The binder covered a largely hydrophobic surface on a PurT/PurK-like preATP-grasp domain-containing protein from Bacteroidota, spanning a helix, the neighboring strands and the loops at their edges. All structures and effects on binding described here come from modeling and have not been tested by experiment.

Target sequence: MEQLVTSDFKLGIIAGGQLGKMLVLAASNWDVKTYILDADEHCPASTCCAGFVKGNQLNYDDVIRFGSLVDMITFEIENVNIEALKKLKSSGKKNLS

Starting binder sequence: EEEEEEEEESEEDRRENIEVLVEIWQKLKKILRKNKFSKNAEEIVRKLSKEVGKILKKSKVASPEIYRIAPILLQEVAAYLKDRFASQ

Computed backbone of the complex, before any changes:
């Protein structure tokens, strides 16, 4: 009998452009749930992610709220609220850049 | 209080596999951006494949799943490059 793996792991991707979509699609073959933070709810990655969060990556509260929803964060873009990222990291969140 | 019907893989092993996938993706992103004016998609794909191989070899977590998924990501990038050059 093939082993069944239930994935509870949530990968957060800040910005959902075409490169973000590529990561979403690759991770879907592994049953990793991907969440996207983007101001544009029609961004490329929004069509295939497990969860979309509308927000502004330069807004402290938006980034904190997003980080609280996921287990790990990575970034398609570099222009992200730095103080929010520092706060999430100090609270134990893994931020990958 | 975890159910016993799942495989024995630890959450840390799963996290490390995801970190390797993200590391690969970050490297591909950087290479694509540095080569955005190249007209040779095959050379870019070969360079990407070489860098992916390096990351996989140095990874201390060599899960079979990452070896299955990394080529899928490379295929997505290759399709993106082919489409980009066709629109030129």
């Amino acid at each position: 009998m093939e082993q069944l793996v239930t994935s509870d792991f949530k990968l957060g991707i800040i910005a959902g452009g075409q490169l973000g979509k590529m990561l979403v699609l690759a991770a879907s073959n592994w049953d990793v749930k991907t969440y996207i933070l983007d101001a544009d709810e029609h961004c490329p990655a929004s069509t295939c992610c497990a969860g979309f969060v509308k927000g502004n990556q330069l807004n402290y509260d938006d980034v904190i709220r997003f980080g609280s929803l996921v287990d790990m964060i990575t970034f398609e873009i570099e222009n992200v609220n730095i103080e929010a990222l520092k706060k999430l990291k100090s609270s134990g969140k893994k931020n990958l850049s | 209080e975890e159910e016993e019907e799942e495989e024995e893989e630890s959450e840390e092993d799963r996290r490390e596999n995801i970190e390797v996938l993200v590391e690969i993706w970050q490297k591909l992103k950087k290479i694509l951006r540095k080569n955005k004016f190249s007209k040779n998609a095959e050379e870019i794909v070969r360079k990407l494949s070489k860098e992916v191989g390096k990351i996989l070899k140095k990874s201390k977590v060599a899960s079979p799943e990452i070896y299955r998924i990394a080529p899928i990501l490379l295929q997505e990038v290759a399709a993106y490059l082919k489409d980009r050059f066709a629109s030129q």

Binder helix 1 lay across the target's helix and strands, with I18, L21, V22 and W25 on its contact face and Q26, K29 and R33 reaching toward target residues T74 to E76. Binder helix 3 ran along the target helix from Q18 to W30. Each mutant below was made from the best binder so far, the incumbent, and compared with it.

The mutant K29->L + I72->Q was predicted to boost binding. In helix 1, leucine gave up the lysine's hydrogen bond to the backbone of target F75 but still rested against target L19 and E76, and binder L32 now joined it on L19. In helix 3, I72 had only grazed target N29, and glutamine made no lasting contact. A more hydrophobic cover for target L19 may have helped, although neither mutation was tested alone. This mutant became the incumbent.

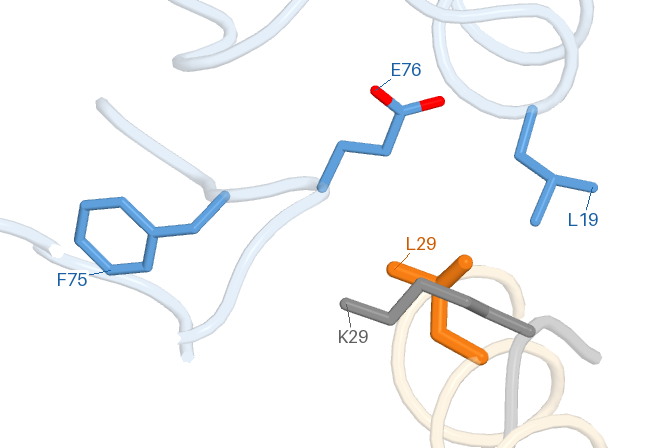
K29->L beside target L19, F75 and E76, with the old side chain in gray, the new one in orange and target residues in blue. Dashes in these pictures mark polar contacts in a single prediction; the text goes by what most predictions agree on, which may be fewer bonds.

Computed binding went down sharply with Q26->A. This helix 1 glutamine had hydrogen-bonded to target T74 and the backbone of F75 while leaning on S97, whereas alanine merely brushed S97. A methyl group can neither reach that far nor form hydrogen bonds, so the amide probably anchored the binder to the target strand.

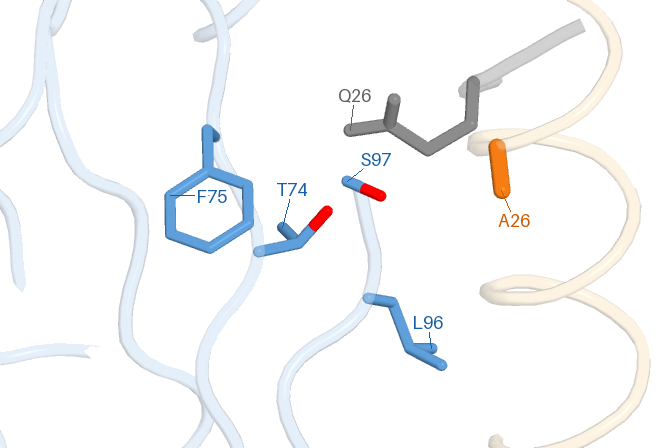
Q26->A with target T74, F75, L96 and S97.

The combination E11->Q + N17->Q + L32->F + R68->M was predicted to destabilize the complex. Binder position 17 stayed on target W30 and position 32 on target L19, while positions 11 and 68 had little contact before or after. Binder R14 lost touch with target V32, and binder I18 traded target A27 for F9. These small shifts did not single out a cause.

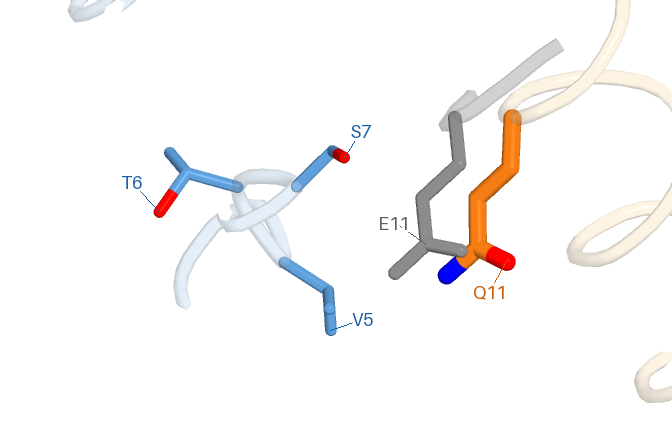
E11->Q near target V5, T6 and S7.

I18->V + E76->P was predicted to diminish binding. The shorter valine in helix 1 kept target V32 but left A27 and W30 for F9 and L11. Proline still touched target M22, as the binder's glutamate had, but it lacks the backbone NH that sustains a helix. Either poorer coverage of target W30 or strain in helix 3 could have been responsible.

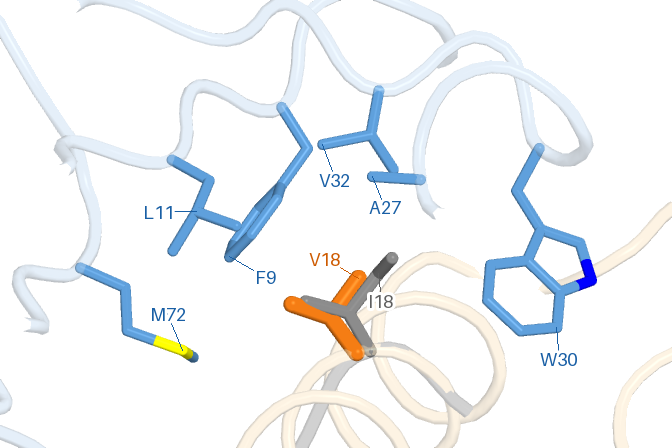
I18->V among target F9, L11, A27, W30, V32 and M72.

With N17->V + E76->W, computed binding was essentially unchanged. Valine took over the asparagine's contact with target W30, and tryptophan extended binder position 76 from target M22 onto L25 and A26. The broader hydrophobic contact brought no net gain, and the incumbent stayed.

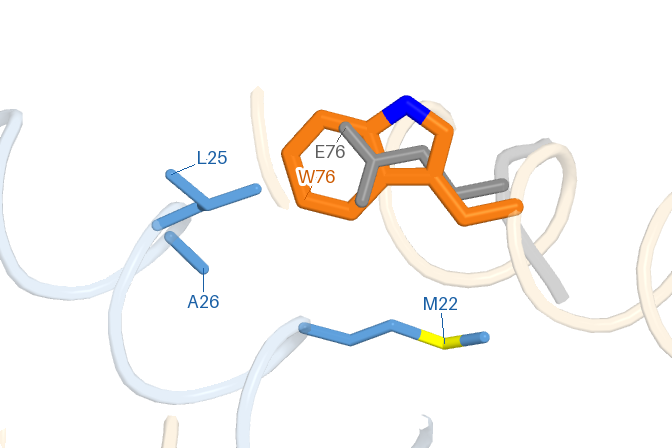
E76->W with target M22, L25 and A26.

L21->R + Q26->M + I66->S + V77->A was predicted to destabilize the complex severely, and the mutant could not be placed reliably on the target. Binder L21 had sat against target L23, A26 and A27, a poor setting for a charge, and methionine could not reproduce the hydrogen bonds of binder Q26. In helix 3, I66 had touched target W30 and V77 had skimmed target M22. Given the alanine result, losing Q26 may have been enough by itself.

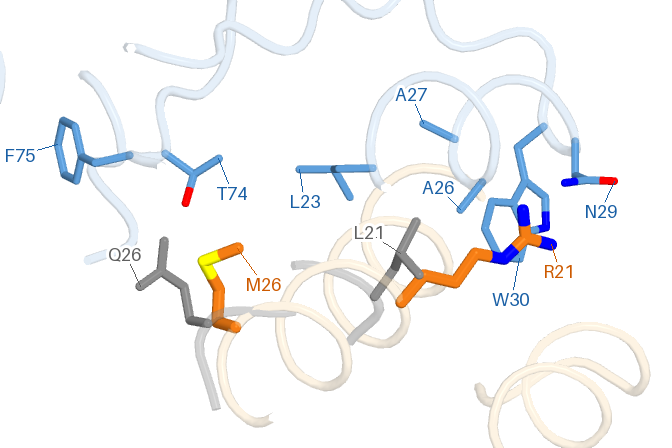
Q26->M and L21->R, overlaid on the incumbent's pose, with target L23, A26, A27, N29, W30, T74 and F75.

Computed binding went down for R15->V + I69->Q. Valine in helix 1 kept the arginine's contact with target F9 and removed a positive charge from the vicinity of target K94. Glutamine in helix 3 stayed on target N29 and W30 and added a hydrogen bond to N29, but lost the isoleucine's contact with target A26. The apparent polar gains may have been outweighed by poorer packing.

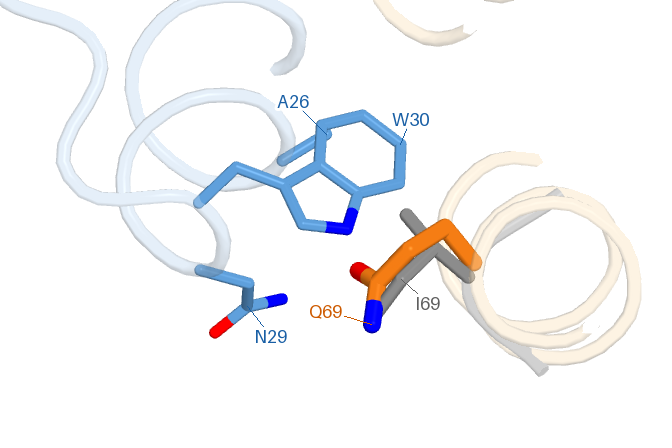
I69->Q with target A26, N29 and W30.

The mutant I18->R + Q26->A + R68->K + I69->M was predicted to diminish binding greatly, and its position on the target was uncertain. It repeated the damaging loss of binder Q26 and put a charge where I18 had nestled among target A27, W30 and V32. Binder R68 had been marginal, while I69 had lain on target A26, N29 and W30. With Q26 gone, little could be concluded about the other mutations.

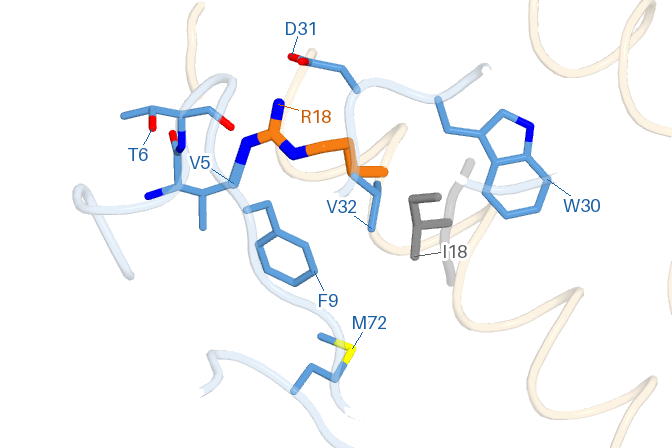
I18->R with target V5, T6, F9, W30, D31, V32 and M72.

R14->K had no appreciable effect on computed binding. The helix 1 arginine had lain against target W30 and V32 and hydrogen-bonded to the W30 backbone, whereas lysine only grazed target S7 and W30. The arginine's contacts at this edge thus seemed dispensable, but the incumbent was retained.

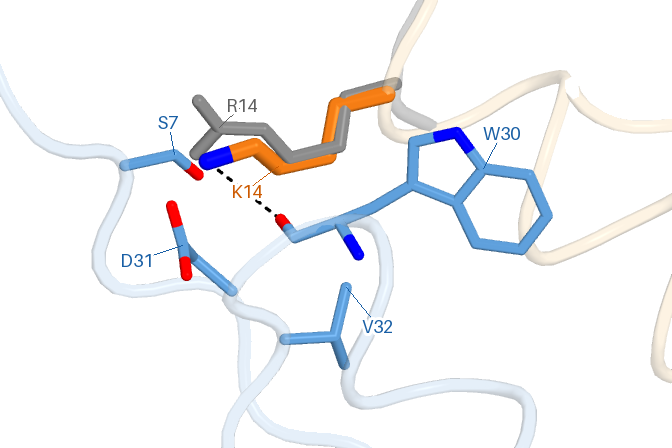
R14->K near target S7, W30, D31 and V32.

W25->R was predicted to destabilize the complex greatly. The tryptophan in helix 1 had fitted among target L19, L23, T74, F75 and E76 and hydrogen-bonded to the L19 backbone. Arginine reached only L23 and T74, forming a hydrogen bond to the latter, and binder I18, L21 and L32 also lost contacts. A flexible, charged chain probably could not fill the space occupied by the broad indole ring.

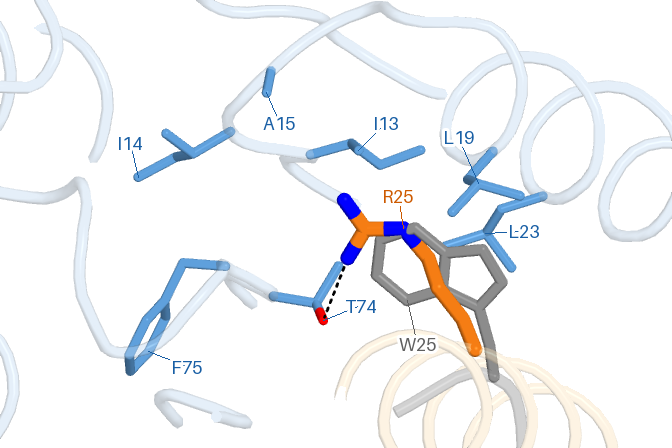
W25->R among target I13, I14, A15, L19, L23, T74 and F75.

Computed binding went up with R14->K + A41->P + I69->A + K82->R. This time the lysine lay on target F9, W30 and V32 and hydrogen-bonded to the backbone of D31. Alanine kept target N29 and W30 but released A26, and the adjacent binder R68 gained a hydrogen bond to N29. Binder positions 41, in helix 2, and 82, in helix 3, stayed clear of the target. Since R14->K alone had been neutral, the smaller residue at 69 may have let the binder settle better, though its effect was not isolated. All four mutations passed into the new incumbent.

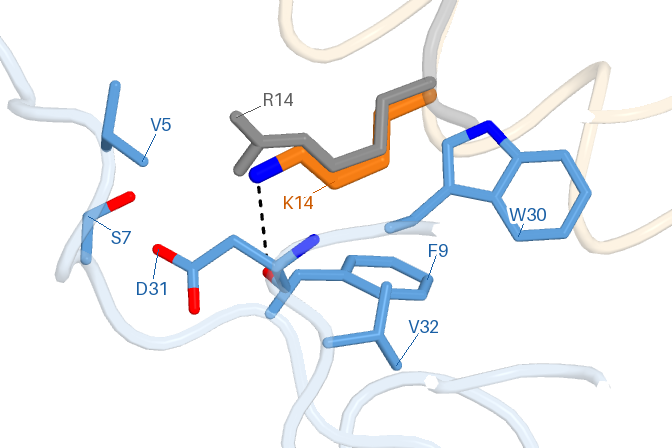
R14->K with target V5, S7, F9, W30, D31 and V32.

For L29->M + L73->V, computed binding went down steeply, and modeling gave no dependable arrangement of the complex. Binder L29 had covered target L19 and E76, and L73 in helix 3 had covered target M22 and A26. Methionine is more flexible than leucine, and valine is shorter and less suited to a helix, so either could have loosened the fit despite remaining hydrophobic.

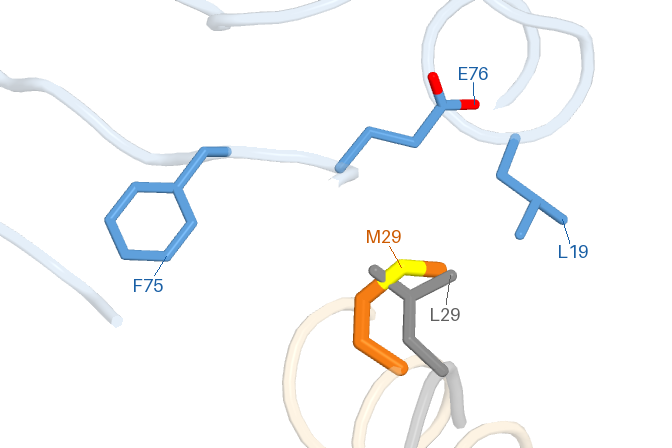
L29->M beside target L19, F75 and E76.

E11->T + A69->Y was predicted to diminish binding by a wide margin. Binder position 11 remained peripheral, and tyrosine touched target N29 and W30 just as alanine had. However, the hydrogen bonds from binder K14 to target D31 and from binder R68 to target N29 disappeared. The bulky ring may have displaced its neighbors, although a contribution from threonine could not be excluded.

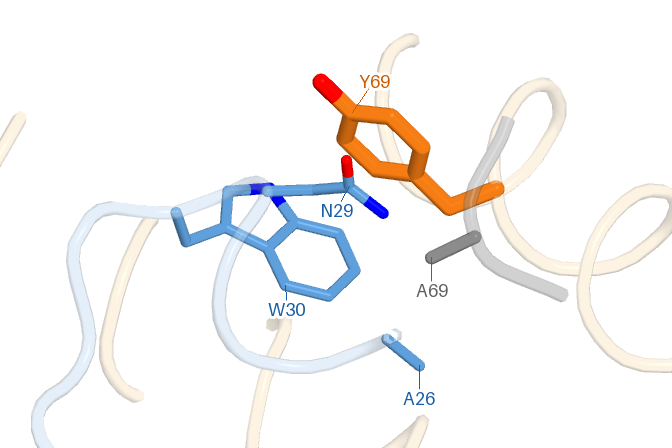
A69->Y with target A26, N29 and W30.

The single mutation R15->S was predicted to destabilize the complex. Serine still touched target F9, but binder K14 lost target V32, and both R68 and A69 of the binder lost their hold on target N29. The long arginine side chain may have helped seat helix 1 on F9, which would also fit the earlier result with valine.

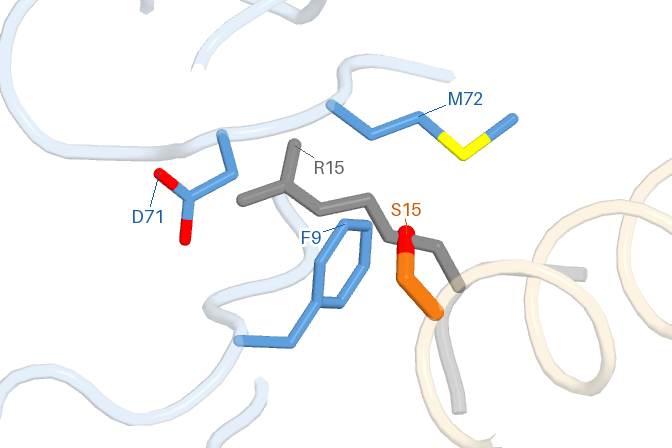
R15->S near target F9, D71 and M72.

E76->N was predicted to boost binding. Asparagine in helix 3 lay against target M22 as glutamate had, and the only new contact was between binder K14 and target S7, so the contacts offered little explanation. A compact, neutral amide may have suited the methionine, but the proline and tryptophan mutants had also removed the charge without a net gain, albeit alongside other mutations. This mutant became the incumbent.

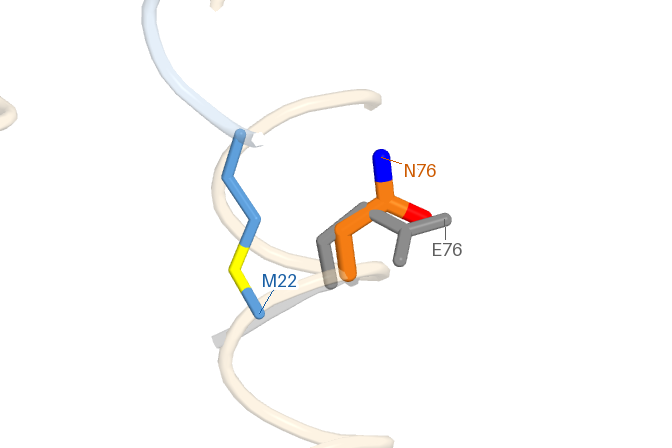
E76->N beside target M22.

Computed binding went down with R15->K + A69->R. Lysine preserved the contacts of binder position 15 with target F9 and M72. Arginine at 69 stayed on target W30 and hydrogen-bonded to the backbone of target A26, S28 and N29, yet binder K14, I18 and E65 lost contact with target S7, L11 and N29, respectively. The added bulk may have disturbed the fit, or lysine may have been an imperfect substitute at 15.

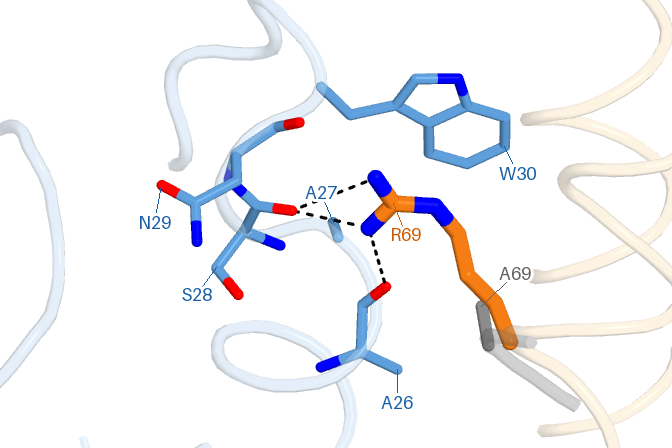
A69->R with target A26, A27, S28, N29 and W30.

The best design overall therefore carried R14->K + K29->L + A41->P + I69->A + I72->Q + E76->N + K82->R. It was predicted to bind far better than the starting binder, and its interface was modeled with confidence.

Final binder sequence: EEEEEEEEESEEDKRENIEVLVEIWQKLLKILRKNKFSKNPEEIVRKLSKEVGKILKKSKVASPEIYRAAPQLLQNVAAYLRDRFASQ

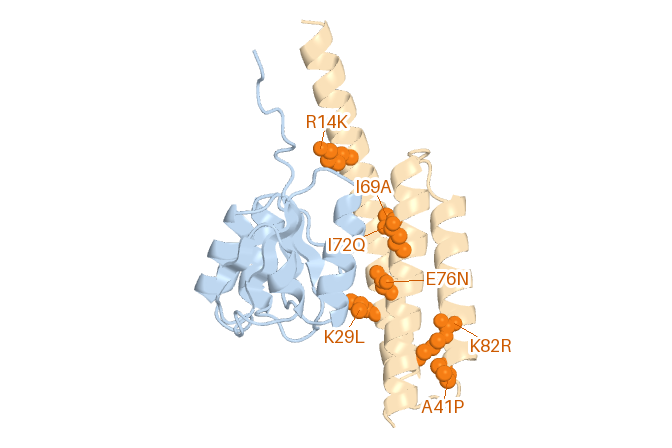
The final complex, with the target in pale blue, the binder in pale orange and side chains that differ from the start as orange spheres.

Against this target, the predictions most clearly favored two helix 1 residues: a large aromatic W25 between target L19, L23 and the strand at T74 and F75, and Q26 with an amide able to hydrogen-bond to that strand. Arginine at binder position 15, over target F9, was preferred to serine, while position 14 accepted either arginine or lysine. The best model also placed aliphatic I18, L21 and V22 on the hydrophobic surface from target L11 to W30, and L29 and L32 on target L19, though none was tested singly. Its salt bridges, from binder E19 to target K94 and binder R33 to target E78, were never probed.

In helix 3, the predictions favored asparagine over glutamate at 76, with binder L73, V77 and Y80 completing the cover of target M22. More tentatively, they favored a small residue at 69 against target N29 and W30, flanked by binder R68 and Q72 hydrogen-bonding to N29. They argued against removing the amide at 26, putting charges into the hydrophobic face of helix 1, shortening I18 or L73, and crowding position 69, although only the first of these and the charge at 25 were tested in isolation. Extra hydrogen bonds or hydrophobic bulk did not reliably boost predicted binding, particularly when neighboring contacts were lost.